The target is the ribonuclease P protein component from a Bacteroidota bacterium.

Target sequence: MRQTFRKEERLKSGRVIKMLFSHGNTFLLHPFRVNWISSAGESKYPARVLVGVSKKNIKKASERNHLKRLCREAYRKNKYLLYDYLEGRNINCDFSMIYIGRSKPDYTTVEKKIILLLKRLISELDLQPAENKTL

Starting minibinder sequence: MSNEIKILDAIAETSSGNIVRYVVYINKDGKKKRLEKENLKGKSELSEEDKEELREILDYLEDEYGVEYDEKYLQ

The predicted pose of the binder on its target:
């Protein structure tokens, strides 16, 4: 799998973002808050992600932007874990990862946590049955 | 029937793999908020590192939802 991160893999629709936060599922894996929604269907890009950093906790914009770049790079390298799962289930996932910590982590820490976050997201998705219209 | 509405039901996980559920309720008048905690997985006593991580999560919940917490939420 290529380790790219194209625009189609970024969650940008205001309507979907509002749905995500109003109706989505939530978990906290320190230092991230994750909101997510899944849906049935095949897609070339089965996941769309929003990366955010809390302004209350990281006040300098340059530091927030740096942290977002670290998160996006770590996601790009490791998203295959999520994609393999989503493709195997024929489902799509829209989700957010919002950094809520106050520290300024290095890349190794960010990557370790994002791998754990993706594995947790897969566990959460696995608790949801596939949609079945025969009932 | 409860006079409370759930506005957050979140499962938090620490680096050591402890899993804690946090639930925020608001009364139907919208004036009173309550935080509830349930330990789901892990040791009954949290390490100091786990407590520091949970403090960061609880500070976030306090800021975002206006709840208050004390030491019992770290146990």
């Amino acid at each position: 799998m290529r380790q790219t991160f194209r625009k189609e893999e970024r969650l940008k629709s205001g309507r979907v973002i509002k749905m995500l936060f109003s109706h989505g599922n939530t978990f906290l894996l320190h230092p991230f808050r994750v909101n997510w929604i899944s849906s049935a269907g095949e897609s070339k890009y089965p996941a769309r992600v929003l990366v955010g950093v809390s302004k209350k906790n990281i006040k300098k914009a340059s530091e927030r932007n740096h942290l977002k770049r670290l998160c996006r790079e770590a996601y790009r390298k490791n998203k295959y874990l999520l994609y393999d799962y989503l493709e195997g289930r024929n489902i799509n996932c829209d989700f957010s990862m919002i950094y809520i910590g106050r520290s300024k982590p290095d890349y190794t820490t960010v990557e370790k946590k994002i791998i754990l976050l993706l594995k947790r997201l897969i566990s959460e998705l696995d608790l949801q049955p596939a949609e079945n219209k025969t009932l | 029937m409860s006079n409370e509405i759930k506005i957050l039901d979140a499962i938090a996980e620490t680096s050591s793999g402890n899993i804690v559920r946090y639930v925020v309720y608001i009364n139907k008048d919208g004036k009173k908020k309550r935080l509830e905690k349930e330990n789901l997985k892990g040791k009954s006593e949290l390490s100091e590192e786990d407590k520091e991580e949970l403090r960061e999560i609880l500070d976030y919940l306090e800021d975002e939802y206006g709840v208050e917490y004390d030491e019992k939420y770290l146990q």

All structures and binding outcomes here are computational predictions, and none has been measured.

## Trial 1: E56->Y

If you make E56->Y in this binder, predicted binding to the target goes down. The replacement puts a large aromatic ring in place of an acidic side chain in helix 1. Neither design can be placed reliably on the target, so no contact explains the decline. The starting design remains the reference, the best design so far and the basis of the next trial.

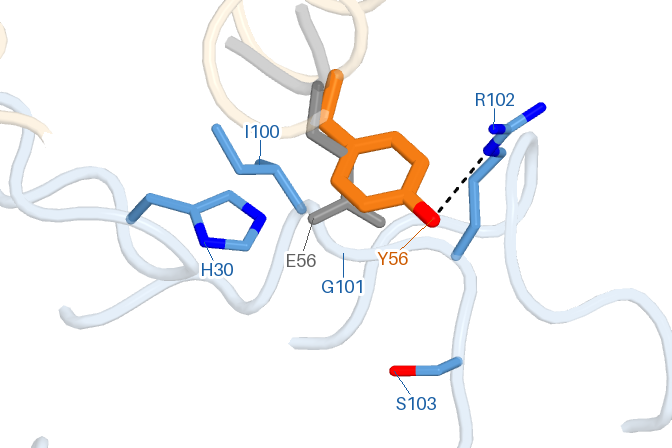
Binder E56->Y, with the old side chain in gray, the new one in orange, and target H30, I100, G101, R102 and S103 in blue. In every panel, a dashed line is a polar contact in that particular model; only those that persist from model to model count as bonds in the text.

## Trial 2: E56->N and L61->Y

The predicted effect of E56->N with L61->Y on affinity is detrimental. Helix 1 loses a negative charge and trades an aliphatic side chain for a bulkier aromatic one. The binding geometry stays uncertain, neither replacement can be blamed alone, and both are discarded.

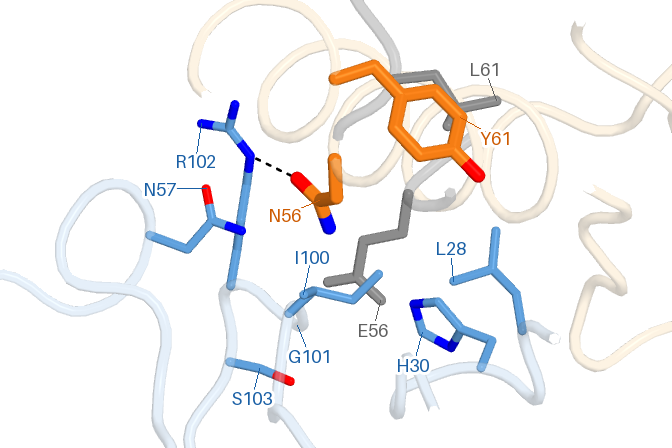
Binder E56->N and L61->Y, shown with target residues including L28, H30, N57 and R102.

## Trial 3: I11->T and A12->Y

Calculations indicate that I11->T with A12->Y disfavors complex formation. Of these neighbors in strand 1, the first becomes smaller and more polar and the second much larger. Without a dependable model of either complex, the cause remains open. The reference is unchanged.

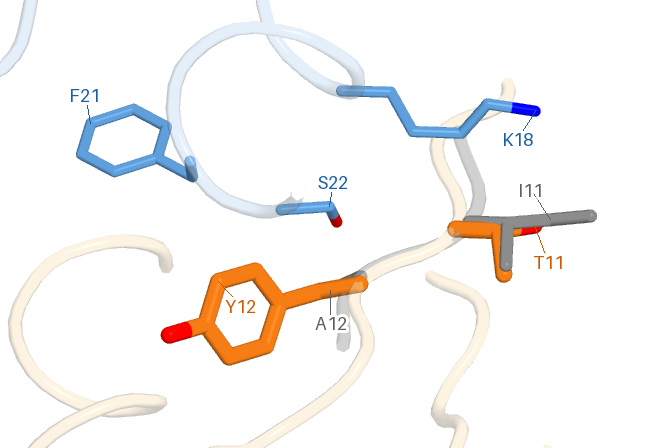
Binder I11->T and A12->Y, with the old binder superimposed on the new placement and target K18, F21 and S22 drawn.

## Trial 4: A10->V and A12->V

If you make A10->V and A12->V together, computed binding weakens. Valine generally suits a β-strand better than alanine does, but that preference in strand 1 is not enough to give the binder a well-defined position on the target. Both alanines stay.

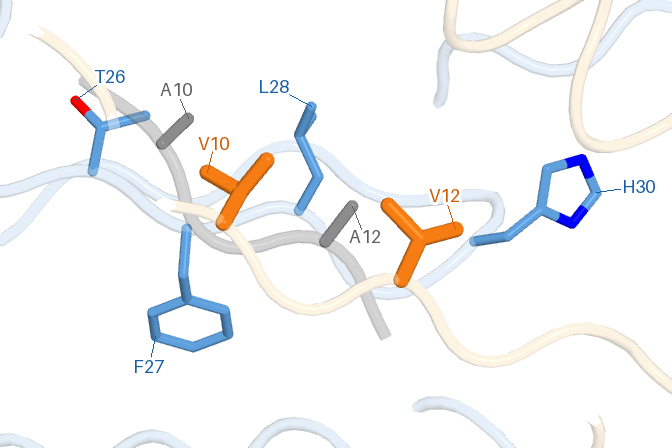
Binder A10->V and A12->V, shown with target T26, F27, L28 and H30.

## Trial 5: A10->Q

The expected effect of A10->Q on affinity is unfavorable. A methyl group on strand 1 becomes a longer, polar side chain. The complex is too uncertain before and after to support a structural explanation, and the replacement is dropped.

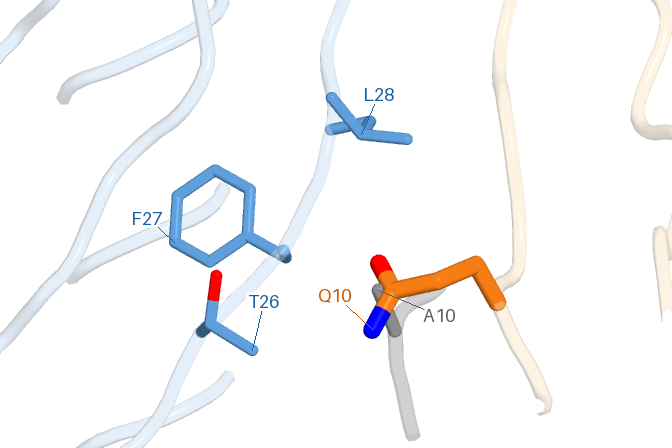
Binder A10->Q, shown with target T26, F27 and L28.

## Trial 6: E53->I

Calculations indicate that E53->I favors complex formation. The binder now takes up a well-defined position, with I53 of helix 1 resting against H30 in a target loop. A plausible reading is that isoleucine offers the histidine ring a nonpolar surface, whereas glutamate would be costly to withdraw from water. This design becomes the reference.

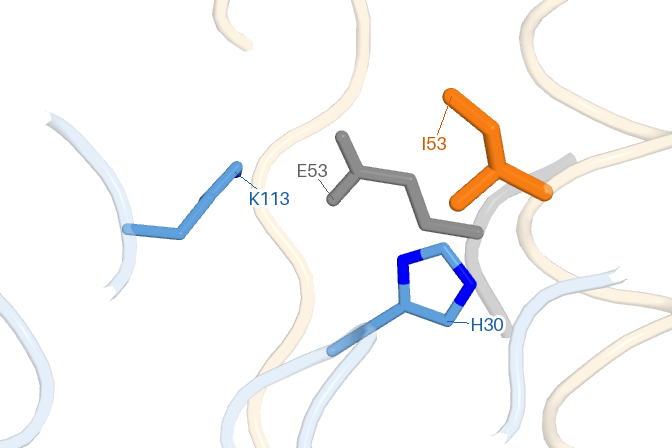
Binder E53->I, shown with target H30 and K113.

## Trial 7: E56->D

If you make E56->D in the new reference, predicted binding falls. Binder E56 hydrogen-bonds to target H30 and to the backbone of R102, and lies against both residues and G101. With aspartate, the binder's placement becomes uncertain again. The charge is the same but the side chain is one methylene shorter, which suggests that reach matters here. E56 is retained.

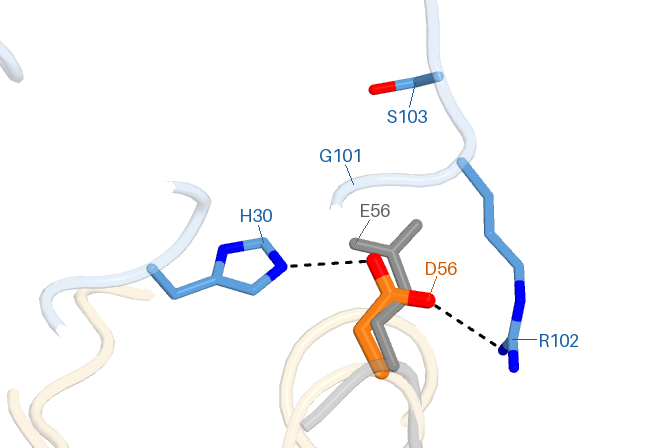
Binder E56->D, shown with target H30, G101, R102 and S103.

## Trial 8: D9->S

The modelled effect of D9->S on affinity is detrimental. In the reference, D9 of strand 1 forms a main-chain hydrogen bond with the main chain of target L28. With serine, no reliable arrangement emerges. Serine has the same backbone groups, so that bond alone does not explain the result, though losing a negative charge may matter against so basic a target. D9 stays.

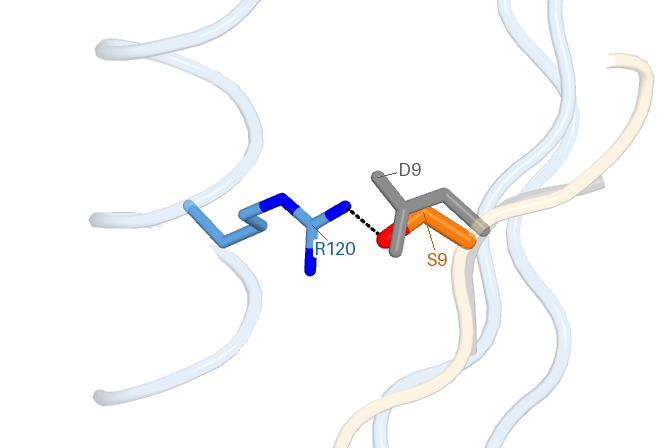
Binder D9->S, shown with target R120.

## Trial 9: L8->M and Y73->H

Calculations indicate that L8->M with Y73->H strongly favors complex formation. On strand 1, L8 contacts target T26 and F27, and M8 extends this patch to L28. Binder position 73, in a loop, has no persistent target contact in either form.

Elsewhere, the backbone of binder D9 gains a hydrogen bond to target R120, binder I11 settles against target L29, and binder E64 forms a salt bridge with target R33. Binder I57 loses its contact with target L28. The longer, more flexible methionine may let the strand seat more closely, although the trial does not separate the two replacements. Both enter the reference.

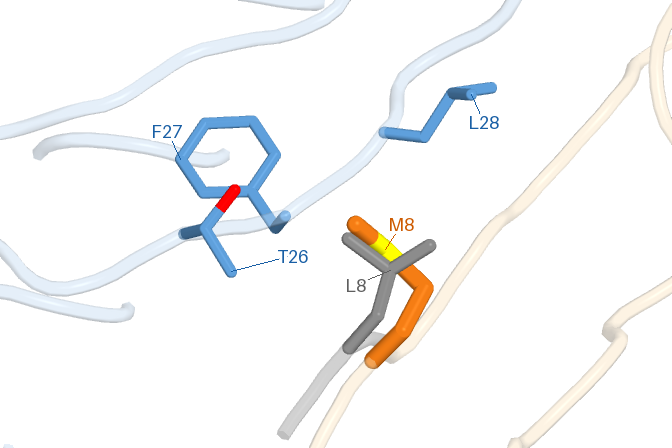
Binder L8->M, shown with target T26, F27 and L28.

## Trial 10: S47->T

If you make S47->T, predicted binding stays about where it is. Neither side chain keeps a contact with the target from this binder loop, so the added methyl group presumably has little to act on. The reference keeps S47.

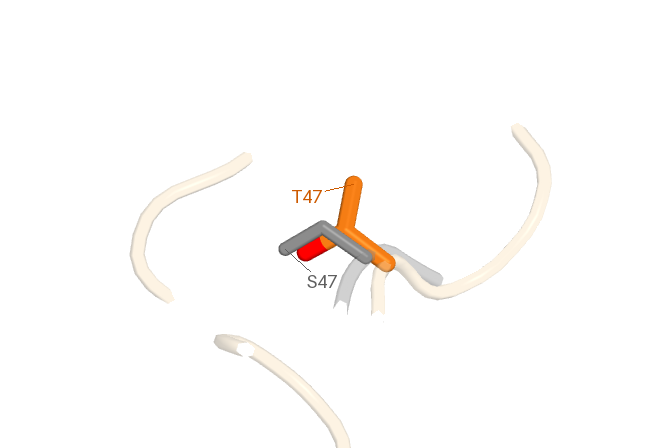
Binder S47->T, with no target residue near enough to be drawn.

## Trial 11: E56->D

The predicted effect of E56->D on affinity, now in the reference carrying M8 and H73, is severely detrimental. D56 still hydrogen-bonds to target H30, lies against it, and even forms a salt bridge with target R102. However, it gives up glutamate's hydrogen bond to the R102 backbone and its close fit against G101 and R102. Binder I53 also loses contact with H30.

The new charge pair appears to be a poor substitute for a side chain long enough to reach the loop's main chain. E56 is kept.

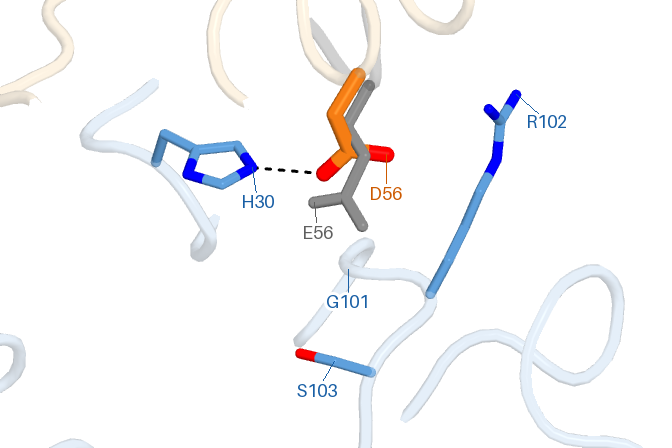
Binder E56->D, shown with target H30 and G101 through S103.

## Trial 12: E64->D

Calculations indicate that E64->D disfavors complex formation. From helix 1, E64 forms a salt bridge with target R33, whereas the shorter D64 pairs with target K56. Salt bridges seem not to be interchangeable here, perhaps because the link to R33 holds the helix in a better position. The replacement is discarded.

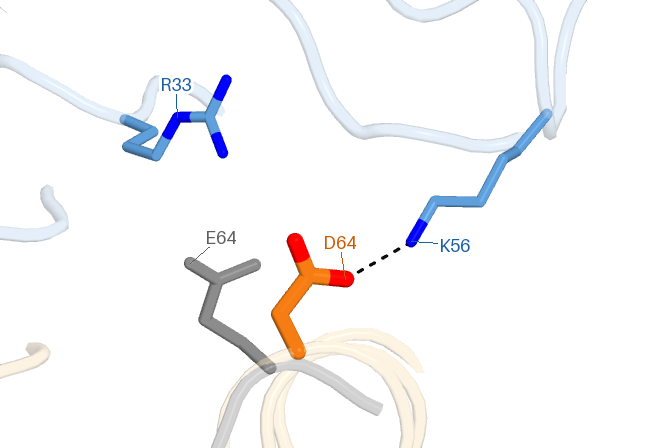
Binder E64->D, shown with target R33 and K56.

## Trial 13: E13->A

If you make E13->A, computed binding is essentially unchanged. This strand 1 position loses its salt bridge with target K112 but keeps its backbone hydrogen bond to target K113. Binder A12 also loses contact with target H30. The lost interactions appear to add little, as is common for salt bridges that compete with water. The reference retains E13.

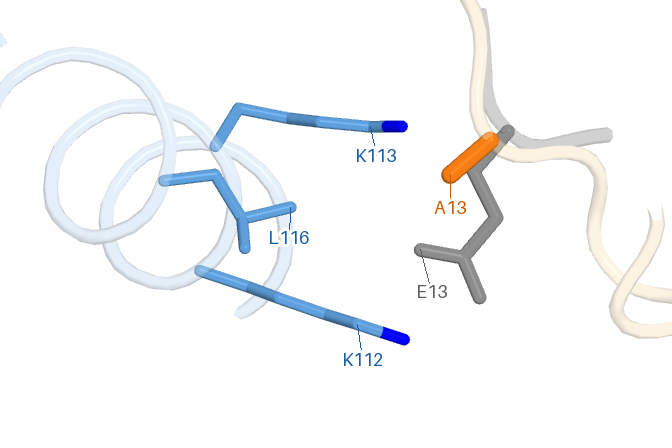
Binder E13->A, shown with target K112, K113 and L116.

## Trial 14: I11->V and E56->S

The expected effect of I11->V with E56->S on affinity is strongly unfavorable. V11 preserves isoleucine's main-chain hydrogen bonds with target L28 and H30 and its contact with L29. S56 still touches target R102, but loses the contact with G101 and the hydrogen bonds to H30 and the R102 backbone. The bond from binder D9's backbone to target R120 also disappears.

The short serine is the likelier cause, in keeping with the aspartate trials, but a contribution from valine cannot be excluded. Neither is kept.

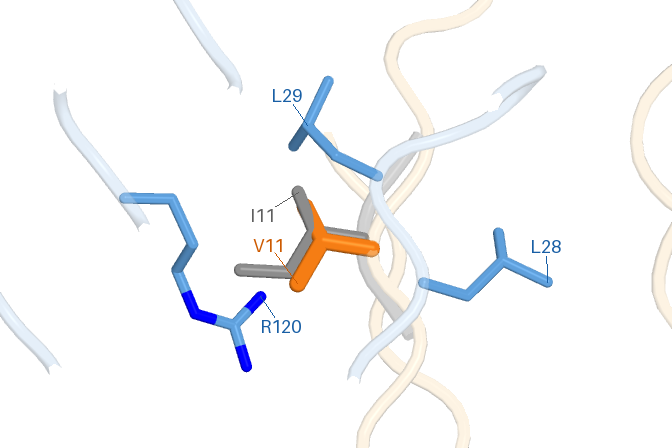
Binder I11->V, shown with target L28, L29 and R120.

## Trial 15: E62->K

Calculations indicate that E62->K favors complex formation. This helix 1 position has no lasting contact with the target before or after, so direct contacts do not explain the gain. One possibility is that lysine eases repulsion in an acidic stretch of the binder that includes D59, D63 and E64. K62 is carried into the reference.

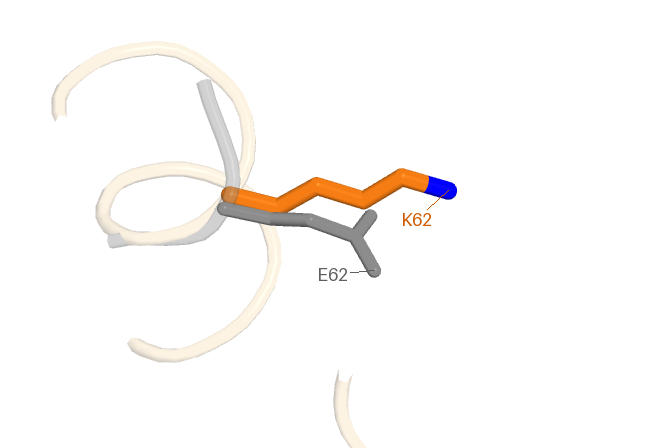
Binder E62->K, with no target residue close enough to appear.

## Trial 16: R21->Q

If you make R21->Q, predicted binding declines. Position 21 lies in strand 2 of the binder, and neither side chain engages the target consistently. The hydrogen bond from binder D9's backbone to target R120 is nevertheless lost, which hints that R21 helps support the shape of the binding strand. The arginine stays.

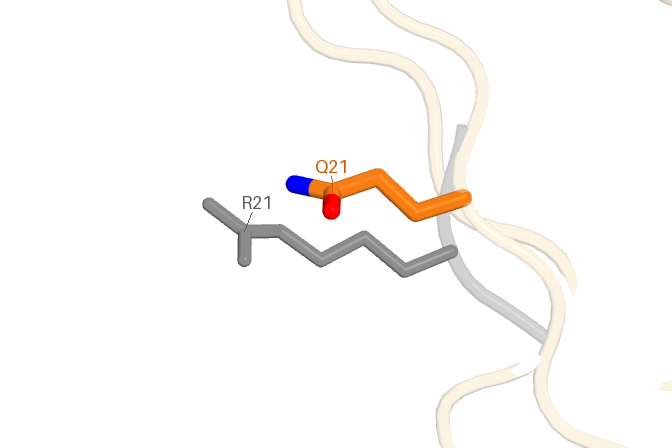
Binder R21->Q, with no target residue near enough to be shown.

## Trial 17: I7->E and E64->M

The modelled effect of I7->E with E64->M on affinity is detrimental. Position 7 of strand 1 only grazes target T26 in either form. Uncharged M64 cannot keep the salt bridge with target R33 and merely brushes it. Binder Y65 gains a hydrogen bond to R33, while binder D9 loses its backbone bond to target R120.

Loss of the R33 salt bridge would fit the result for E64->D, but glutamate at position 7 may also make the strand less stable. The reference stands.

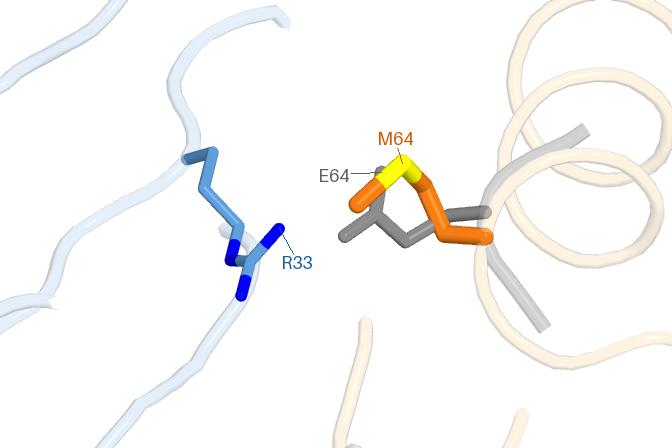
Binder E64->M, shown with target R33.

## Trial 18: M8->A and K62->E

Calculations indicate that M8->A with K62->E strongly disfavors complex formation. In the reference, M8 lies across target T26, F27, L28 and R33, while K62 has no stable partner on the target. The variant can no longer be positioned with confidence. K62->E undoes an earlier gain, but this loss is larger than that gain, suggesting that alanine is also too small to cover the methionine's patch. Both replacements are dropped.

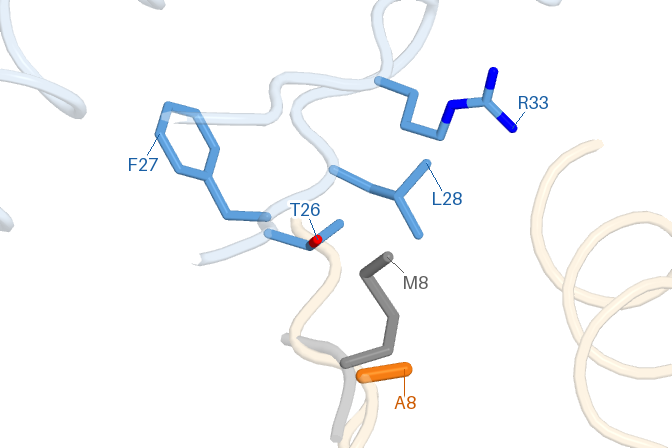
Binder M8->A, shown with target T26, F27, L28 and R33.

## Trial 19: D63->L

If you make D63->L, predicted binding holds roughly steady. D63 of helix 1 forms a salt bridge with target K56, and L63 leans against the same residue. Lysine has a long hydrocarbon stem beneath its charged tip, so nonpolar contact may make up for the lost charge pair. The reference keeps D63.

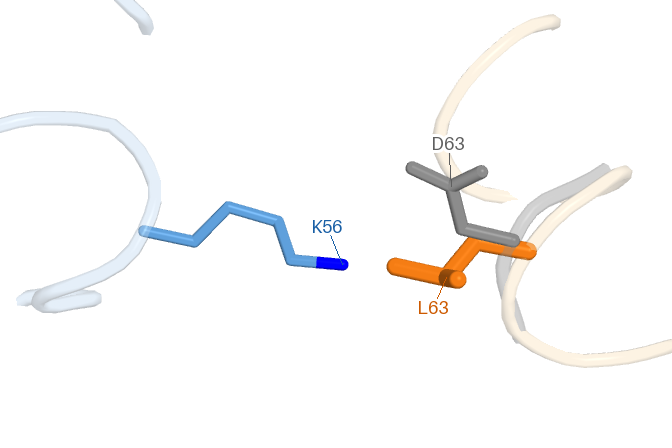
Binder D63->L, shown with target K56.

## The resulting design

The best design is the reference established in trial 15, carrying L8->M, E53->I, E62->K and Y73->H. It is predicted to bind far better than the starting design, and its interface is modelled with confidence.

Final sequence: MSNEIKIMDAIAETSSGNIVRYVVYINKDGKKKRLEKENLKGKSELSEEDKEILREILDYLKDEYGVEYDEKHLQ

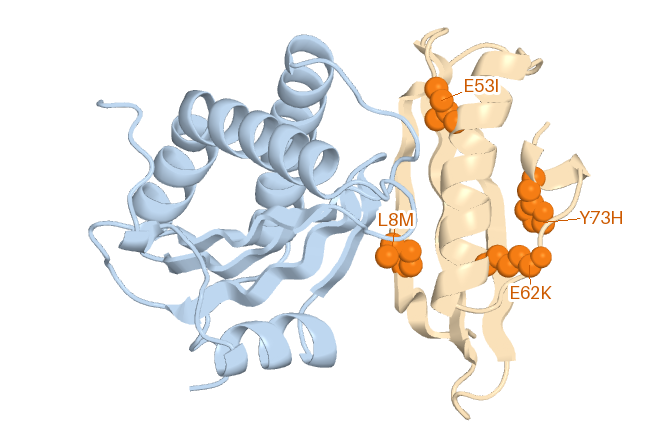
The whole final complex, with the target in pale blue, the binder in pale orange, and side chains that differ from the start as orange spheres.

## What this target wants from a binder

The predictions favor a binder strand that pairs with the target's backbone, joining binder D9 and I11 to target L28 and H30. Along this strand they favor a long, flexible, nonpolar side chain at position 8 to cover target T26, F27 and L28, and aspartate at position 9, which forms a salt bridge with target R120 in the final model. Binder A10, I11 and A12 add nonpolar contacts with target L28, L29 and H30, respectively.

On helix 1, the predictions favor a hydrophobic residue such as isoleucine at position 53 against target H30, and the full length of glutamate at positions 56 and 64. E56 reaches target H30 and the R102 backbone, and E64 pairs with target R33. The final model also places binder I57 against target H30, pairs binder D59 with target R102, and sets binder Y60 against target L28, R33 and I100, although no trial tests these positions.

Binder positions 13, 47 and 63 tolerate the replacements tried. Away from direct contact, the predictions prefer lysine to glutamate at 62 and arginine to glutamine at 21. They argue against shortening E56 or E64, even with the charge preserved, against exchanging D9 for serine, and probably against trimming M8 to a small side chain.